# Nanobody variants against adenosylcobinamide kinase

The site on this bacterial adenosylcobinamide kinase posed a problem of mixed chemistry. Nonpolar side chains lay among charged residues and exposed backbone groups, so a binder had to cover greasy surface while accommodating polar atoms that would otherwise face water.

Target sequence: MIFIIGGENQGKLEYLFNISRFKKEDVVDCLNVDGLKAEEILMSNKPVIYNFNNLIKELLVVYDDEEKVKENIKKMIKENRKAVIISNEIGYGIVPIDKFERRYRELTGRICCEIAKESKEVHRVICGIGTIIKGEEND

Starting nanobody: QLQLVESGGGLVQAGGSMRLSCAASGSISRYLVGWHRQAPGKQRELVAAIWHGFLDYDDSVKGRFTISRDNTKNTVYLQMNSLKVEDTAVYYCARRDDTGSTVYPYWGQGTQVTVSS

Folding the sequences together gives this model.
Amino acid sequence: MIFIIGGENQGKLEYLFNISRFKKEDVVDCLNVDGLKAEEILMSNKPVIYNFNNLIKELLVVYDDEEKVKENIKKMIKENRKAVIISNEIGYGIVPIDKFERRYRELTGRICCEIAKESKEVHRVICGIGTIIKGEEND
Amino acid sequence: QLQLVESGGGLVQAGGSMRLSCAASGSISRYLVGWHRQAPGKQRELVAAIWHGFLDYDDSVKGRFTISRDNTKNTVYLQMNSLKVEDTAVYYCARRDDTGSTVYPYWGQGTQVTVSS
Repeated sequence: MIFIIGGENQGKLEYLFNISRFKKEDVVDCLNVDGLKAEEILMSNKPVIYNFNNLIKELLVVYDDEEKVKENIKKMIKENRKAVIISNEIGYGIVPIDKFERRYRELTGRICCEIAKESKEVHRVICGIGTIIKGEEND
Repeated sequence: QLQLVESGGGLVQAGGSMRLSCAASGSISRYLVGWHRQAPGKQRELVAAIWHGFLDYDDSVKGRFTISRDNTKNTVYLQMNSLKVEDTAVYYCARRDDTGSTVYPYWGQGTQVTVSS
């Protein structure tokens, strides 16, 4: 599994298309997913998840239980349904006042650490330029 | 600097088989590697590519050609079966980098494949 991270609007999806042969039809975009579709995406066989942080947010809305969200994402990883996960980096800057947003921020950070642990490569994208921050012999 | 060396080309009759090799002087395991070909008077075109075990083929060679990689030898192969006269070309191996550039910065010198009727 390959994990691609970076700030919002840093060109992470285009970067993937440039370093691989994946196409738009291989991608499930989680940007505008609501809670009813979030579980369908978790079970989807499309190899690339884009905006993975929003999937976490919507799963938290559906389950209202961080451990259940983690459990279902670990199941997805174990079943090897996804080749590439693309997420916005969140948790930098000011801590949100809203309780749900604080839960989402912390949960996303913890899940992304697990994704990175299970990934053979982690790429960070800044202004469309990728850097490998985890690799086989470059950890 | 990474160097790519193609080998295995030559003359073959239509319907025959041939295996090309692309030996790399350094690691290729994490990068997109492609076989390209250029027929006389035509533009160079992608034939097959491999990235982390994900394979892509031009429609004209699907089911006839197989790309594979041996990471322990830093070598990419193109197995060509059921060869046609239209497959006659110079075949090049190319590798991308991981910066997101759409340019192939590394190319081999090419190996000629000639398919006779």

All structures and binding outcomes here were predicted by computation, and none was measured. Numbering runs sequentially along each chain and follows no antibody scheme. Each design was made from the reference, the best sequence up to that point.

## L32I

Binder L32, in CDR1, rested against target I19, S20 and R21. With L32I, predicted binding suffered greatly, and leucine stayed.

The variant could not be placed reliably on the target. Isoleucine is as large as leucine but branches nearer the backbone, which may have fitted poorly at the end of the target's helix.

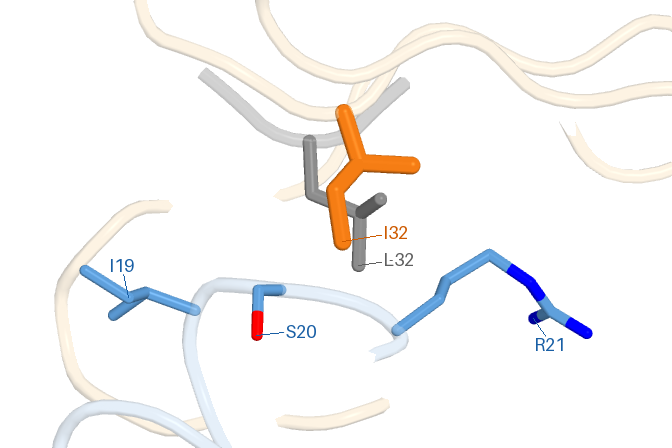
L32I beside target I19, S20 and R21, with the old side chain gray, the new one orange and target residues blue. Dashes in these pictures mark polar contacts in a single prediction; a bond that most other predictions lack is treated as absent in the text.

## R30A

Binder R30, also in CDR1, lay against target E121 and I132. R30A appeared to impair modelled binding and was dropped.

Alanine only grazed those residues, and binder H52 lost its hydrogen bond to target K120. A methyl group was probably too short to span the gap.

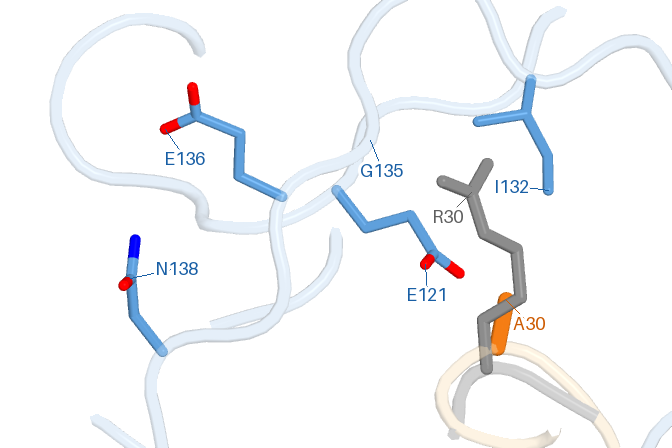
R30A with target E121, I132 and nearby residues.

## F54S

In CDR2, binder F54 contacted target F22 and A83. Under F54S, the predicted interface became much weaker, so the reference stood.

No dependable binding geometry emerged. A small, polar serine presumably could not replace the ring's nonpolar surface.

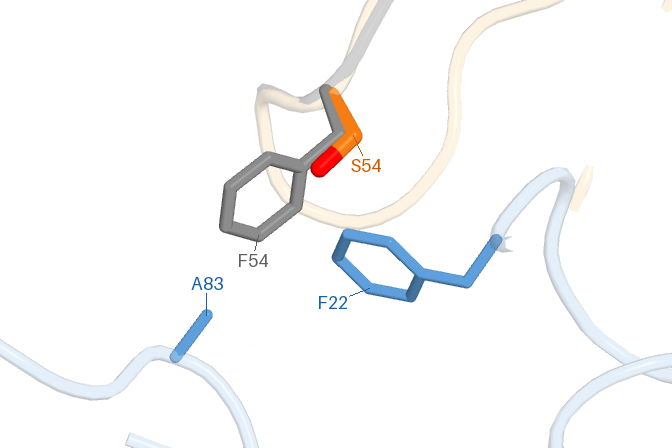
F54S laid onto the reference pose, with target F22 and A83.

## A49Q

Binder A49, in CDR2, sat against target R21. Compared with the reference, the binder carrying A49Q showed a loss of predicted affinity and was set aside.

Glutamine still touched R21, and binder F54 now did too, but binder L32 and L46 lost their packing there. The hydrogen bond from binder H52 to target K120 also disappeared. The longer side chain may have crowded its neighbors.

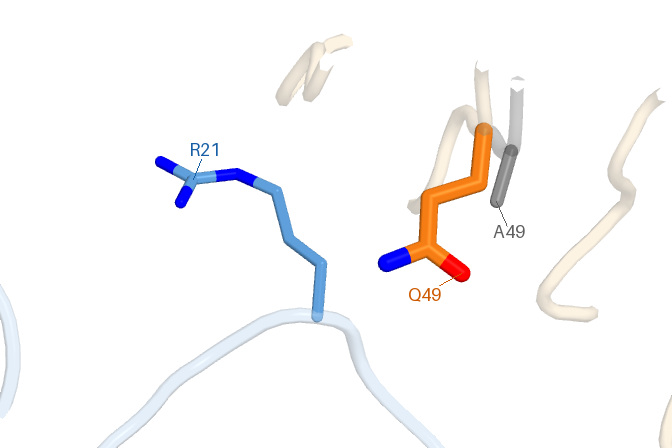
A49Q beside target R21.

## L32V

This design shortened the binder leucine that met target I19, S20 and R21. As for L32V, computed binding suffered, and the change was discarded.

The variant's placement was uncertain. Valine shares isoleucine's early branch, again suggesting a shape mismatch, though that did not explain why it cost less.

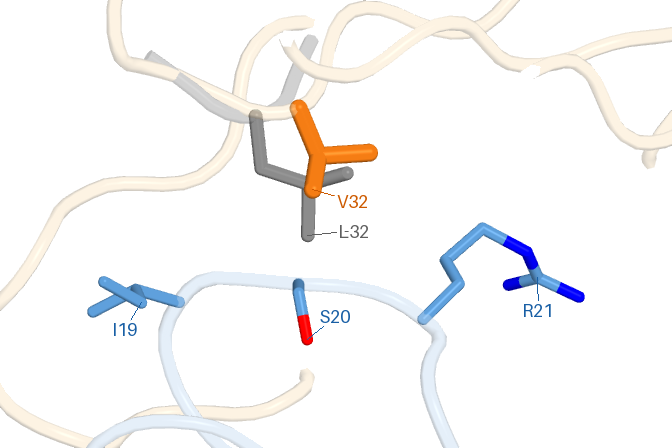
L32V with target I19, S20 and R21.

## H52V and T99N

Binder H52, in CDR2, touched target I2 and K120 and hydrogen-bonded to K120 and E121. Binder T99, in CDR3, skimmed target Y15, G128, I129 and G130. Together, H52V and T99N appeared to impair predicted binding severely, and neither was kept.

There was no trustworthy complex to inspect. Valine's inability to make histidine's hydrogen bonds was a plausible cause, but neither change was tested alone.

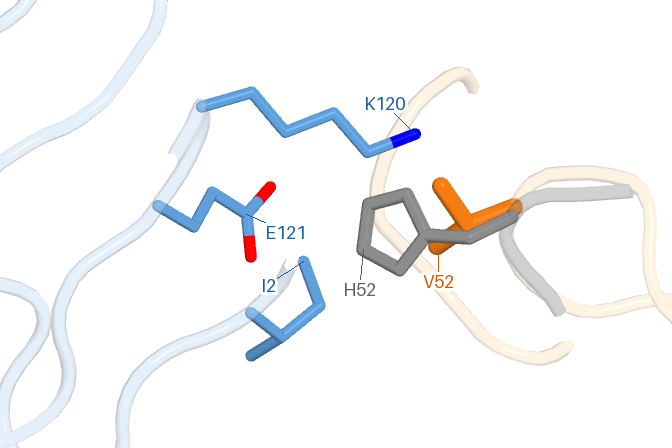
H52V laid onto the reference pose, with target I2, K120 and E121.

## T99S

This change removed a methyl group from binder T99, which lightly brushed target Y15 and G128 through G130. Under T99S, the modelled interface became neither clearly stronger nor weaker, and threonine remained.

Serine kept faint contact with target Y15 and G128, while binder T102 lost its packing against target N18. The methyl group seemed to contribute little.

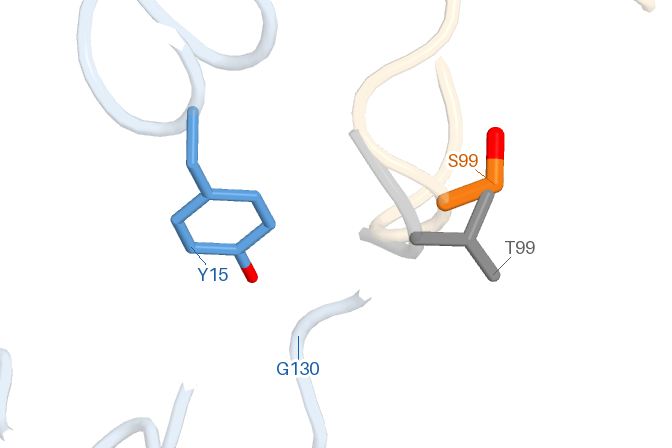
T99S near target Y15 and G130.

## F54W and D56W

In CDR2, binder F54 met target F22 and A83, while binder D56 lay against target R21 in a salt bridge. Relative to the reference, the binder carrying F54W and D56W gained predicted affinity. It became the new reference.

W54 covered target F22, P47 and K82 and hydrogen-bonded to the K82 backbone. W56 contacted target R21 and F22 and hydrogen-bonded to the R21 backbone. Tryptophan offers both a broad ring and an NH donor, which probably outweighed losing the salt bridge and binder A49's contact with R21. The credit belonged to the pair, since neither change was isolated.

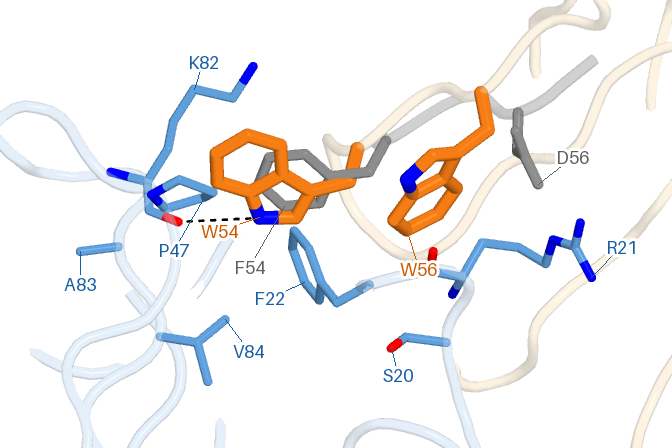
F54W and D56W among target residues including R21, F22, P47 and K82.

## R30L

In this reference, binder R30 touched target I132 and hydrogen-bonded to the backbone of target G135. With R30L, predicted binding suffered heavily, and arginine was retained.

The variant had no reliable placement. Taken with R30A, this suggested that the position needed arginine's reach, its polar tip, or both.

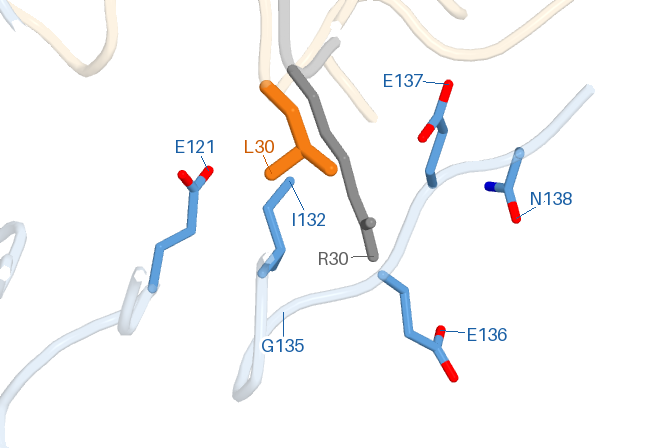
R30L with target E121, I132, G135 and their neighbors.

## D98L

Binder D98, in CDR3, made only glancing contact with target Y15, I19 and I132 in the reference. D98L appeared to improve computed binding and was carried forward.

Leucine settled against target I132. These largely nonpolar surroundings likely suited a hydrocarbon better than a carboxylate, which is costly to strip of water.

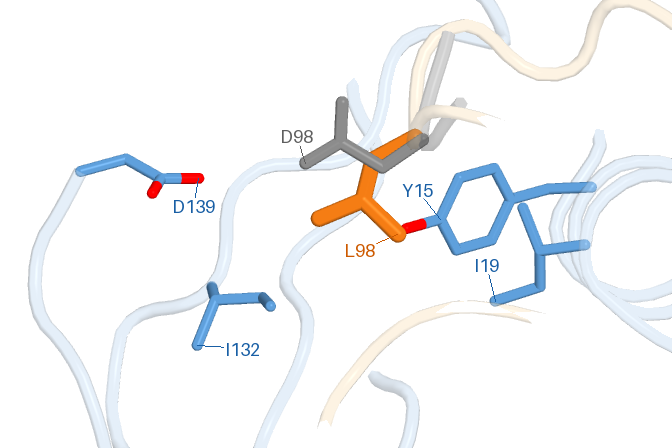
D98L with target Y15, I19, I132 and D139.

## L32N

Binder L32 still lay across target I19, S20 and R21. Under L32N, the predicted interface became weaker, and the reference was unchanged.

Asparagine hydrogen-bonded to the backbone of target S20 but lost leucine's packing, apparently a poor trade. Since isoleucine and valine had also fared worse, shape seemed to matter as well as polarity.

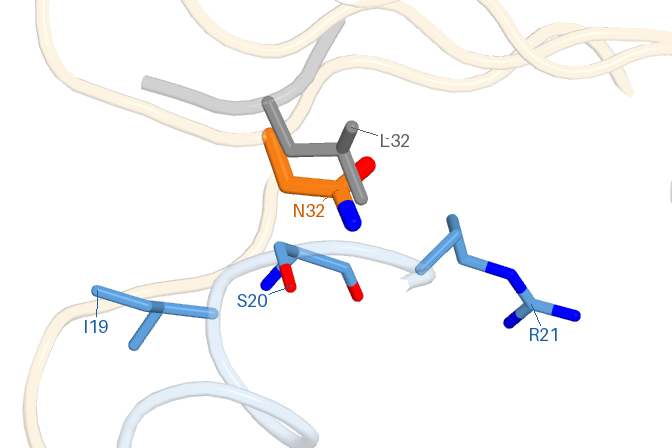
L32N beside target I19, S20 and R21.

## G53E

Binder G53, in CDR2, hydrogen-bonded through its backbone to target K82. Against the reference, the binder carrying G53E showed essentially no change in predicted affinity, so glycine stayed.

Glutamate leaned on target K82 and formed a salt bridge with target K120. The cost of desolvating and ordering the charged side chains may have cancelled their attraction.

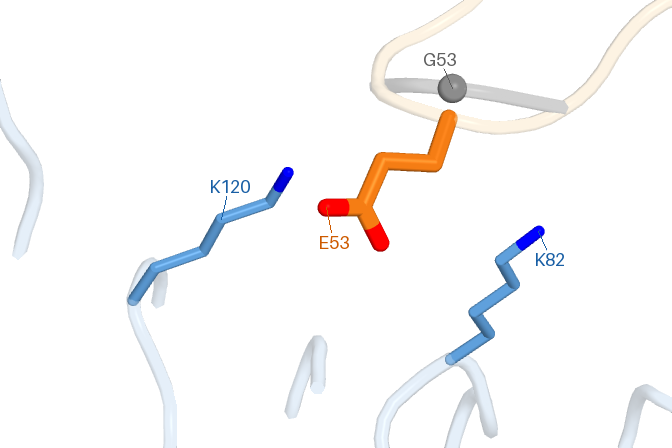
G53E with target K82 and K120.

## S27Y

Binder S27, in CDR1, scarcely reached target E137. In the case of S27Y, modelled binding was about the same, and the change was not adopted.

Tyrosine rested against E137, but covering a charged loop residue probably offered little hydrophobic benefit.

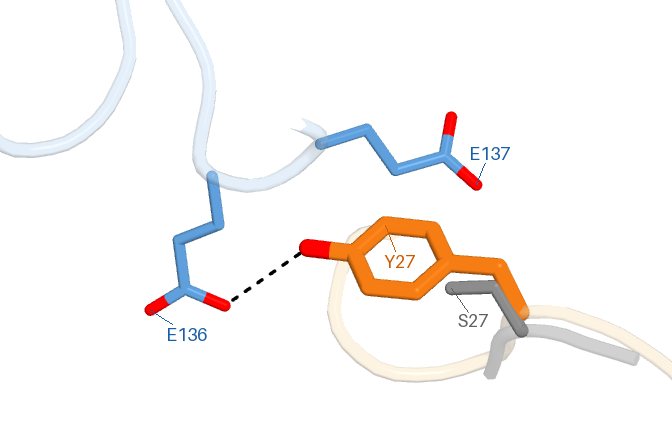
S27Y near target E136 and E137.

## S101G

Binder S101, in CDR3, made marginal contact with target N18. S101G appeared to improve predicted binding and entered the reference.

Glycine itself only brushed target G128 and I129, but contacts shifted around it. Binder R96 gained a hydrogen bond to the backbone of target S20, and binder L98 exchanged target I132 for Y15 and N18. Binder G100 lost its backbone hydrogen bond to N18. Glycine's conformational freedom may have let the loop seat better.

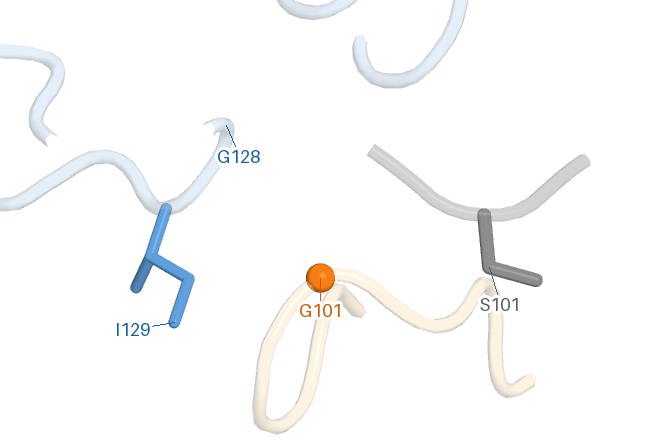
S101G near target G128 and I129, with the old binder laid onto the new pose.

## R30Q and W51Y

Binder R30 contacted target E121 and I132. Binder W51, in CDR2, nestled among target I2, L16, I19, S20, F22 and V84 and hydrogen-bonded to the I19 backbone. Under R30Q and W51Y, the predicted interface became far weaker, and both changes were rejected.

The complex could not be modelled with confidence. Tyrosine may have underfilled tryptophan's space, and glutamine lacked arginine's length and charge, but their effects could not be separated.

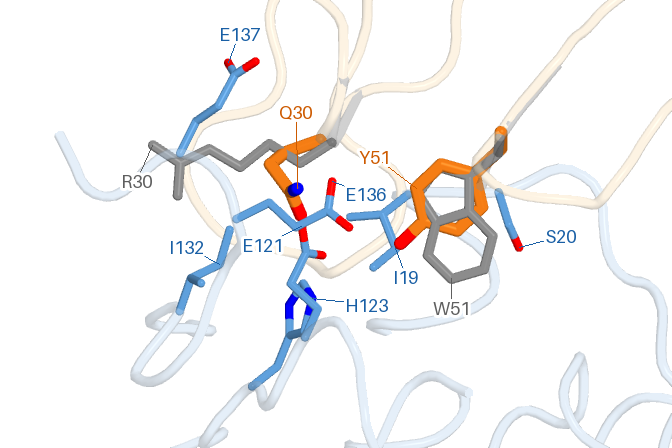
W51Y and R30Q laid onto the reference pose, with target residues including I19, S20, E121 and I132.

## The design carrying F54W, D56W, D98L and S101G

The best design overall combined these changes. It was predicted to bind far better than the starting nanobody, with a confidently modelled interface.

Final sequence: QLQLVESGGGLVQAGGSMRLSCAASGSISRYLVGWHRQAPGKQRELVAAIWHGWLWYDDSVKGRFTISRDNTKNTVYLQMNSLKVEDTAVYYCARRDLTGGTVYPYWGQGTQVTVSS

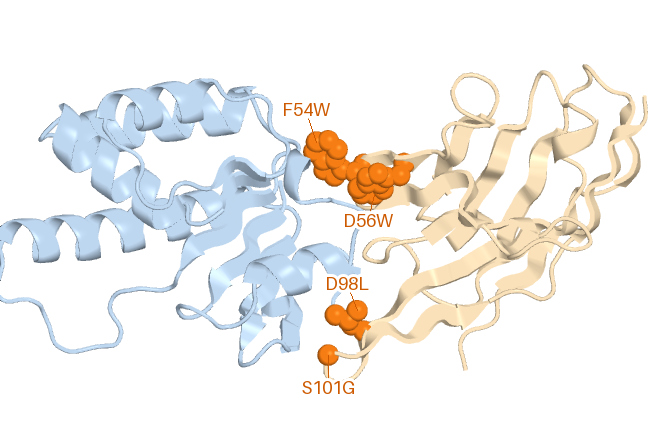
The whole final complex, with the target pale blue, the binder pale orange and side chains that differ from the start as orange spheres.

## What the predictions favored

The predictions favored an aromatic CDR2. Binder W51, W54 and W56 gathered around target F22, each combining broad packing with a hydrogen bond to the target's backbone. Beside them, binder H52 hydrogen-bonded to target E121. In CDR1, the preferred residues were a long, charged R30 near target E121 and I132, and leucine at position 32 against target S20 and R21. CDR3 did best with nonpolar L98 near target Y15 and I19 and flexible G101, while binder R96 bonded to the target's backbone.

The predictions argued against shortening binder R30, placing an early-branched residue or asparagine at 32, enlarging A49 to glutamine, or shrinking position 54 to serine. Replacing W51 or H52 also looked risky, though that evidence came only from paired changes. Added contacts at binder positions 27 and 53, even a salt bridge, brought no clear predicted gain.